# Antibody Fv mutations against bacterial ribosomal protein bS20

The binder covered a mostly helical face of bS20, a protein of the small ribosomal subunit, where lysines and arginines lay beside a small nonpolar patch.

Target: MPTHKATWKRLRQDKRRRAQNVTEKSRLRTSVKKLRATCAEGDRERAKEELPGATSLLDKAGKRRTIHPRTAARKKSRLQRLVNKLSG

Starting Fv: VH: QVQLVQSGAEVKKPGSSVKVSCKASGDIFRGSSISWVRQAPGQGLEWMGGIILKLGITNYAPKFQDTVTITADKSTNTVYMEMRSLRSEDTAVYYCASLGFEDDGSLYFDPWGQGTLVTVSS VL: QSALTQPASVSGSPGQSITISCTGTSSDIGDDNYISWYQQHPGKAPKLMIFDDNKRASGVSNRFSGSKSGNTASLTISGLQVEDEADYYCSSLGDDLLTQVFGGGTKLTVL

The predicted pose of the binder on its target:
Amino acid sequence: MPTHKATWKRLRQDKRRRAQNVTEKSRLRTSVKKLRATCAEGDRERAKEELPGATSLLDKAGKRRTIHPRTAARKKSRLQRLVNKLSG
Amino acid sequence: QVQLVQSGAEVKKPGSSVKVSCKASGDIFRGSSISWVRQAPGQGLEWMGGIILKLGITNYAPKFQDTVTITADKSTNTVYMEMRSLRSEDTAVYYCASLGFEDDGSLYFDPWGQGTLVTVSS
Amino acid sequence: QSALTQPASVSGSPGQSITISCTGTSSDIGDDNYISWYQQHPGKAPKLMIFDDNKRASGVSNRFSGSKSGNTASLTISGLQVEDEADYYCSSLGDDLLTQVFGGGTKLTVL
């Protein structure tokens, strides 16, 4: 049981950081899902419009280590390929 | 609500071709994909390929890439799966299924067609 | 040669709960994959029960629930009823939104 003021501060900061990570992962997952759904609909123009937003979230998540940078890079590459496939 | 109605059962000889149709009762060409799945007697489900209807873009399982062609006809609201060079092991029920979406980007295959039995025998 | 591994059979008594597992590689069951579960009675087309890992399809009883953890997806059926006796298949839809893989199927027997 923590009894030192600095220990309680660290515990609160860790809890806040975990909550921020969960929120960021949820936003990323939703953005990626929506872009994939747009691609499955074949809406080429909307997919091109949505890709920069999904890419930005992936870049930020990789930089912040919310997800591994390699995972972020892989997801970006796969989303770009998916959008490119709509152009033929 | 979209419904998928498939063409009737077929009996084919080895080496021939079959073309199964999947007709939608609603307008599905505005934002849907169709998947084709087969099931041999007593066996499980096996994905064959699919098509993004709006663009005509197809993808196939490697096993079927050389023998299966999926096409769509917007004027008749119909998707076709053609399989060439039939062998007895291609005896199966062939299903089409439509891709649906939720607002949050969730994806699902529903509805399914009723299935088309293709029997390949000498 | 299904890419996803399911038990061949599972059994339970009316009123009990059972769980059917579906295990794959990280590329088949992971963050980028959409897991669905289908129920199939003899002679019928598959019926969608669960999609997007844990969402129930329209009209499906809340006795059916899905989950995904690591590289394993699970279908849980609570309050087993005789009509639940069927074959159950998991599937994974890849991030290309066309490529699917299916489990080998599980025969559920209600004793």

Numbering is sequential along each chain. Binder residues are marked VH or VL, and unmarked residues belong to the target. All structures and effects came from computation, with no experimental check. Each trial was compared with the baseline, the best design up to that point.

## Trial 1

VH L55F changed a leucine packed on G42 and L86, and VH F101G removed a ring lying against A37 and E41. VL D96P replaced an aspartate grazing L82 and K85.

The predicted verdict was strongly destabilizing for binding. No reliable pose emerged, perhaps because nonpolar packing was disturbed.

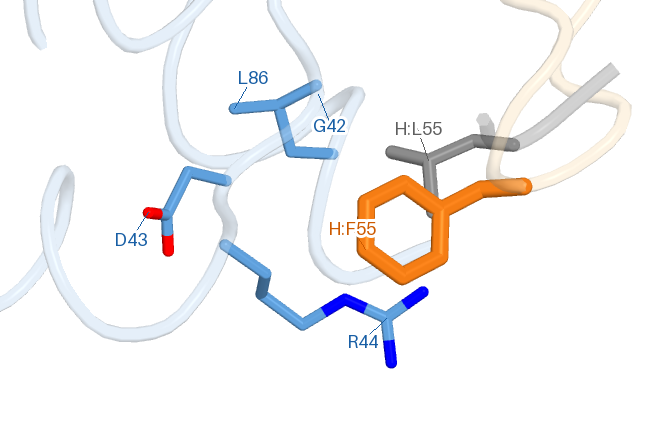
VH L55F near target G42, R44 and L86, with the old side chain gray, the new one orange and target residues blue. In every panel, a dashed line is a polar contact in that particular model; a bond that most other predictions lack is treated as absent in the text.

## Trial 2

VH D104T and VH S106T altered CDR-H3 residues that brushed K33, the former also T30 and K34. VL D52T replaced a salt-bridge partner of K33.

Affinity was estimated to be far below the baseline's, and the complex could not be placed confidently. Removing acids near a lysine may have contributed.

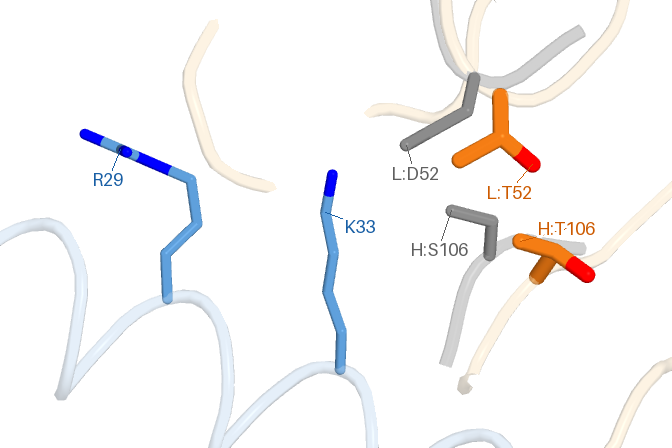
VL D52T and VH S106T near target R29 and K33.

## Trial 3

VH G105D added a side chain close to K33, K34 and A37. VL Y34S removed a ring packed on K33 and R36, and VL D52P removed the acid paired with K33.

Severe impairment of binding was predicted, with no dependable pose. K33 had probably lost both packing and charge compensation.

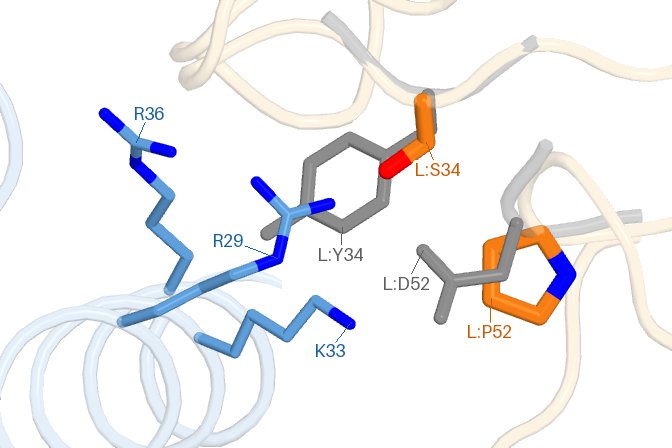
VL D52P and VL Y34S, laid onto the baseline pose, with target R29, K33 and R36.

## Trial 4

VL D32N neutralized an acid bridging R36, R74 and K75, and VL D53N one bridging R29. VL Y34A trimmed the ring on K33 and R36.

These mutations weakened modelled binding. None of the new residues held a steady contact, and VL D95 stopped packing on R36. A new VH D104 salt bridge to K33 apparently could not compensate.

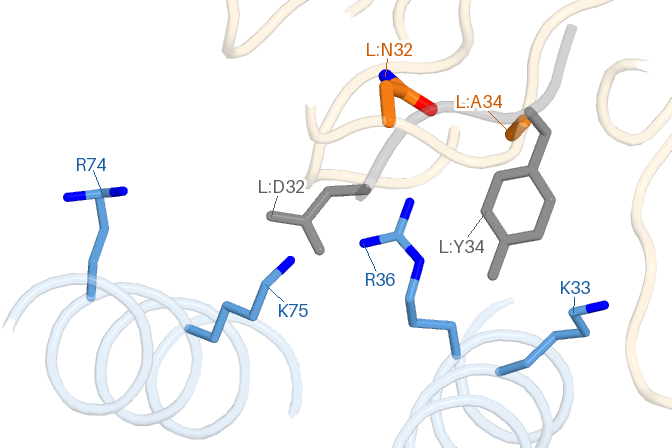
VL D32N and VL Y34A near target K33, R36, R74 and K75.

## Trial 5

VH L55T shortened the leucine on G42 and L86. VH L99N and VH G105N put amides at positions skimming A40 and the K33, K34 and A37 patch, respectively.

The computed verdict was heavily destabilizing, and the pose was uncertain. Polar groups may have suited the nonpolar surface poorly.

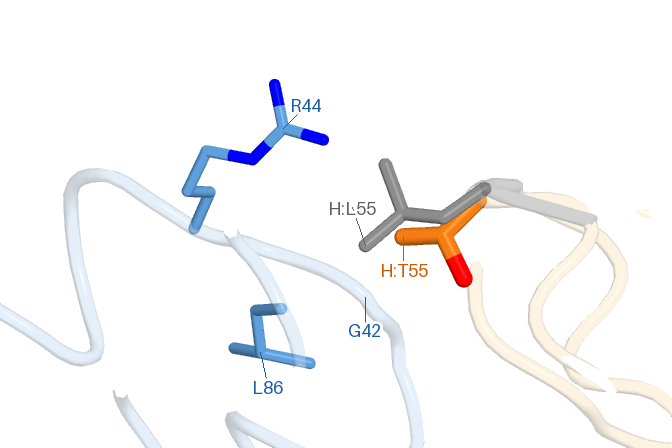
VH L55T, laid onto the baseline pose, with target G42, R44 and L86.

## Trial 6

VH D103F replaced an aspartate grazing K34. VL D52N and VL D53G removed the acids paired with K33 and R29.

Estimated affinity was lower than the baseline's. VH F103 still only grazed K34, and VL G53 had no stable contact. VL N52 hydrogen-bonded to K33, probably a partial substitute for the salt bridge.

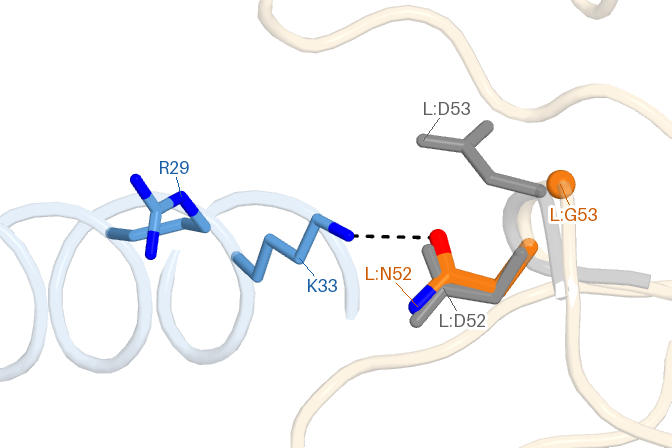
VL D52N and VL D53G near target R29 and K33.

## Trial 7

VH L55D put a charge against G42 and L86. VH F101Y added a hydroxyl to the ring on A37 and E41, while VL Y34F took one from the ring on K33 and R36.

A large impairment followed in the prediction, with no trustworthy pose. The aspartate was the most drastic chemical change, though the ring swaps could also have mattered.

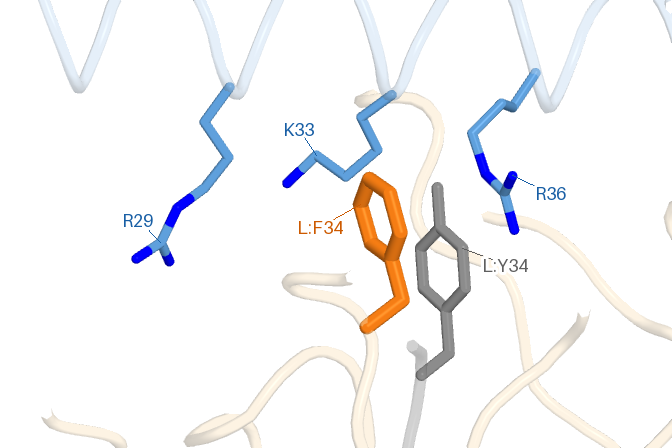
VL Y34F near target R29, K33 and R36.

## Trial 8

VH D103T changed a residue skimming K34, and VH F109L one without steady target contact. VL D95S shortened an acid that packed on R36 and bridged R36 and R78.

The set was predicted to weaken binding. The VH positions stayed peripheral, and VL S95 packed only on R78. Losing the hold on R36 plausibly outweighed a gained salt bridge between VH D104 and K33.

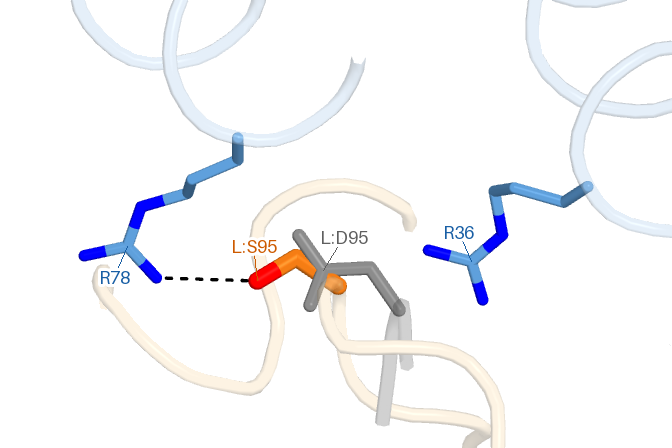
VL D95S near target R36 and R78.

## Trial 9

VH I57R and VL L97E put charges in place of residues packed on L86 and on R36 and A40, respectively. VL D52S removed the acid paired with K33.

The modelled verdict was sharply destabilizing, without a credible pose. Even this basic target may have needed nonpolar partners at those packing sites.

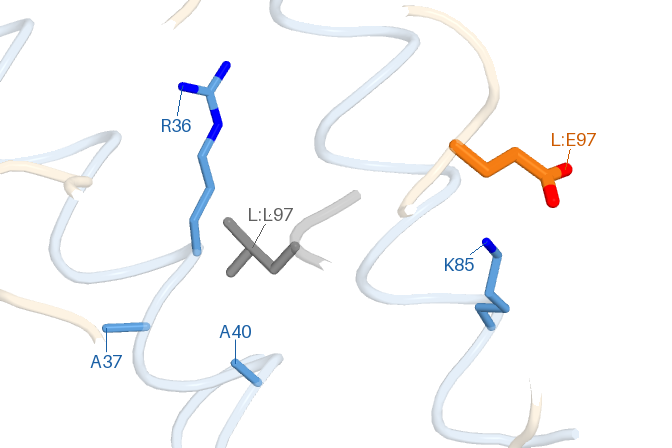
VL L97E, laid onto the baseline pose, with target R36, A37, A40 and K85.

## Trial 10

VH D104E and VH S106Y enlarged residues brushing K33. VL D32R reversed the charge facing R36, R74 and K75.

Affinity was estimated to fall far below the baseline's, and no pose was convincing. Repulsion within that basic cluster was a likely contributor.

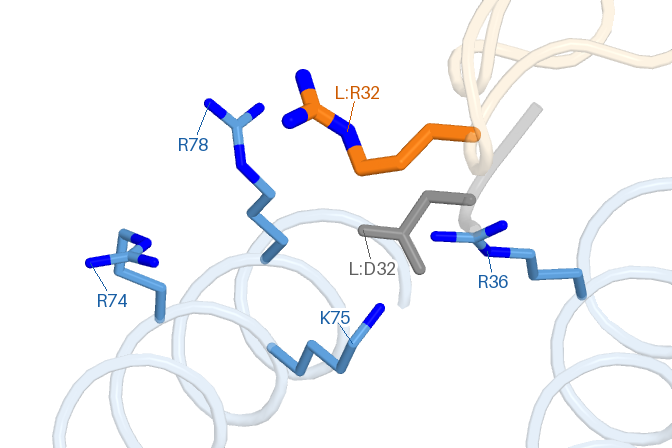
VL D32R near target R36, R74, K75 and R78.

## Trial 11

VH E102L replaced a residue with no steady contact. VH G105A added a methyl near K33, K34 and A37, and VL D96E lengthened an acid grazing L82 and K85.

Enhanced binding was predicted, and the variant became the baseline with all three mutations. VH A105 packed on K33, VL E96 formed a salt bridge with R81, and VH L102 stayed off the target. VH D104 also bonded to K33, although VL D32 lost its bridge to R36. Glutamate's longer reach may have helped, but no mutation was tested alone.

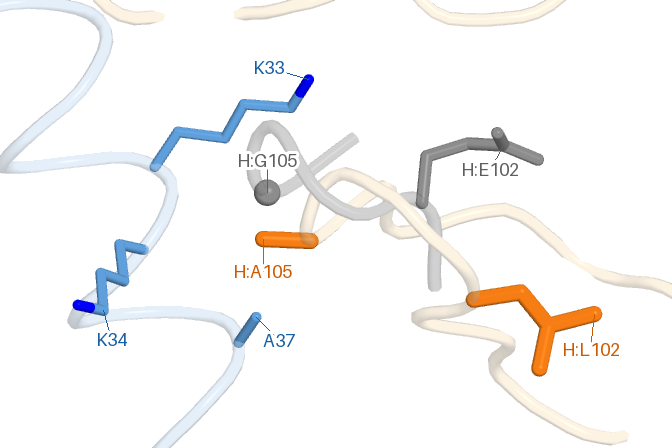
VH G105A and VH E102L near target K33, K34 and A37.

## Trial 12

VH S33K and VH S106D charged serines that brushed A40 and K33, respectively. VL Y34D replaced the ring now packed on R29 and K33.

These mutations greatly weakened computed binding and left the pose unresolved. Added acid near K33 apparently could not offset the lost ring or the new lysine.

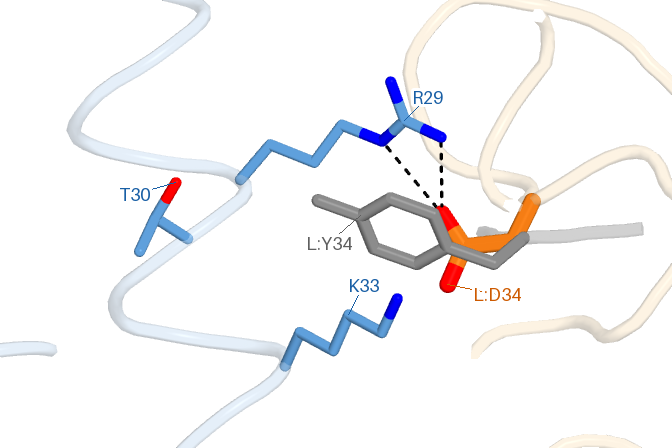
VL Y34D near target R29, T30 and K33.

## Trial 13

VH L99M and VH S106R changed residues skimming A40 and K33, respectively. VL L97W enlarged a leucine now packed on C39, L82 and K85.

The predicted verdict was strongly destabilizing, with no reliable placement. Tryptophan may have crowded its site, and arginine may have repelled K33.

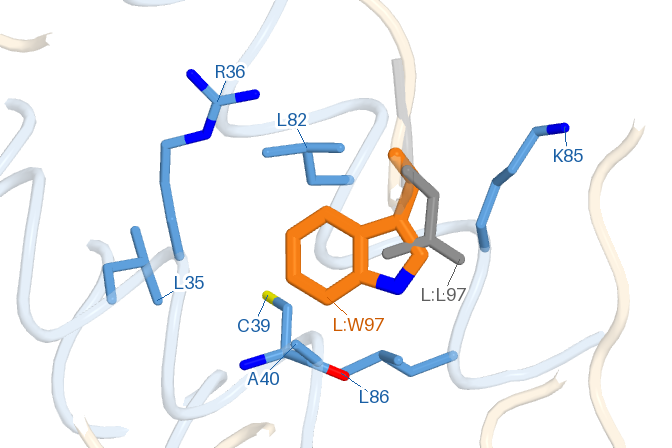
VL L97W, laid onto the baseline pose, with target C39, A40, L82 and K85.

## Trial 14

VH G31Y, VL L97Y and VL L98F all introduced rings. The glycine had grazed E41, VL L97 had packed on C39, L82 and K85, and VL L98 on A40.

Estimated affinity was much lower than the baseline's. VH Y31 found no steady contact, VL Y97 kept only K85, and VL F98 merely brushed A40. The leucines seemed to fit this surface better.

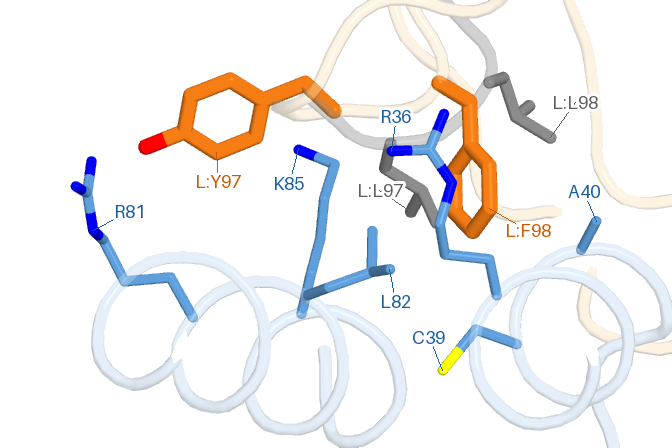
VL L97Y and VL L98F near target C39, A40, L82 and K85.

## Trial 15

VH L55K replaced the leucine on G42, R44 and L86, and VH N59K an asparagine grazing K85. VL D31Y replaced an acid that bridged K25 and made a backbone hydrogen bond to R29.

Major impairment was predicted. VL Y31 kept the backbone bond and packed on K25, I67 and K75. However, VH K55 retained only G42, VH K59 sat near the like-charged K85, and the bridge from VL E96 to R81 disappeared. Extra positive charge and lost packing probably both counted.

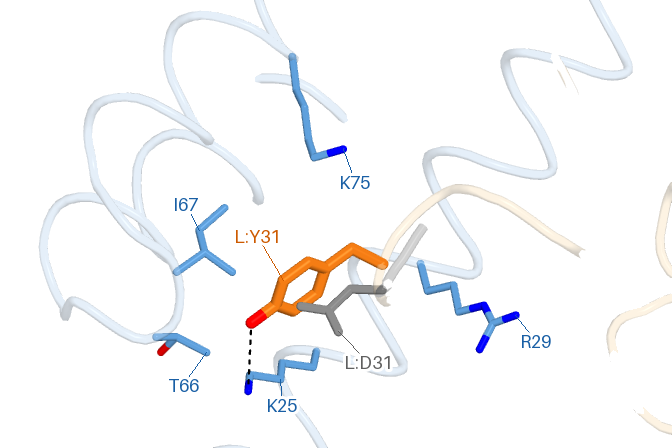
VL D31Y near target K25, R29, I67 and K75.

## Trial 16

VH A105G restored glycine where alanine had packed on K33. VH L107M changed a leucine on R36 and A37, and VL D95Y replaced an acid packed against and bridged to R78.

The mutations strengthened modelled binding and were all kept. VH M107 retained the leucine's contacts, while VH G105 touched the target only lightly and VH D104 lost its bonds to K33. VL Y95 packed on both R36 and R78, and VL Y34 and the VL D32 backbone gained hydrogen bonds to R36. Closer enclosure of R36 may explain the gain, though no single mutation could be credited.

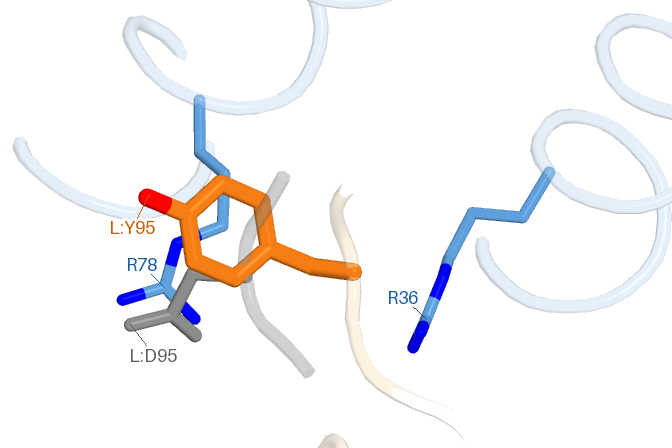
VL D95Y near target R36 and R78.

## Final design and target preferences

The trial 16 variant was the best overall, carrying VH E102L, VH L107M, VL D95Y and VL D96E. Its predicted binding was far better than the starting design's, with moderate confidence in the interface.

Final Fv: VH: QVQLVQSGAEVKKPGSSVKVSCKASGDIFRGSSISWVRQAPGQGLEWMGGIILKLGITNYAPKFQDTVTITADKSTNTVYMEMRSLRSEDTAVYYCASLGFLDDGSMYFDPWGQGTLVTVSS VL: QSALTQPASVSGSPGQSITISCTGTSSDIGDDNYISWYQQHPGKAPKLMIFDDNKRASGVSNRFSGSKSGNTASLTISGLQVEDEADYYCSSLGYELLTQVFGGGTKLTVL

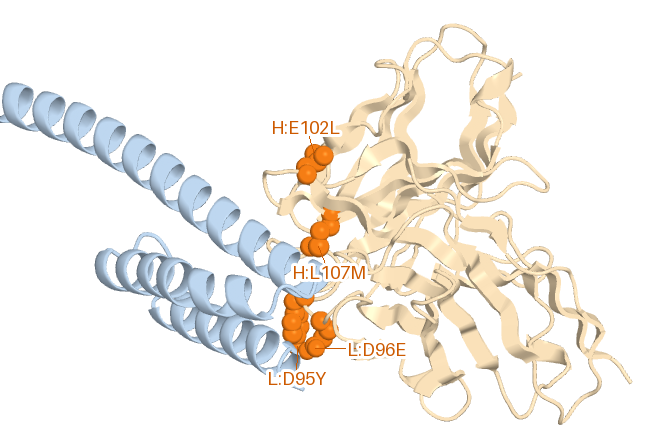
The final complex, with the target pale blue, the binder pale orange and side chains differing from the start as orange spheres.

Mutations always came in groups, so preferences at single positions remained inferences. The predictions favored acids facing the basic residues: VL D32 at K75 and R78, VL D52 at K33, VL D53 at R29 and VL E96 at K85. Around R36 they favored tyrosines at VL 34 and VL 95, whose rings could lie against the long arginine side chain, along with VH M107.

On the less polar patch, they favored VH F101 over A37 and A40, with aliphatic residues at VH L55 and VH I57 against L86 and at VL L97 against C39 and L82. VH 105 appeared to suit glycine or alanine. The predictions argued against added positive charge, neutralizing the acids at VL 32, 52 and 53, replacing VL Y34, and putting polar or aromatic side chains at VH 55 or VL 97.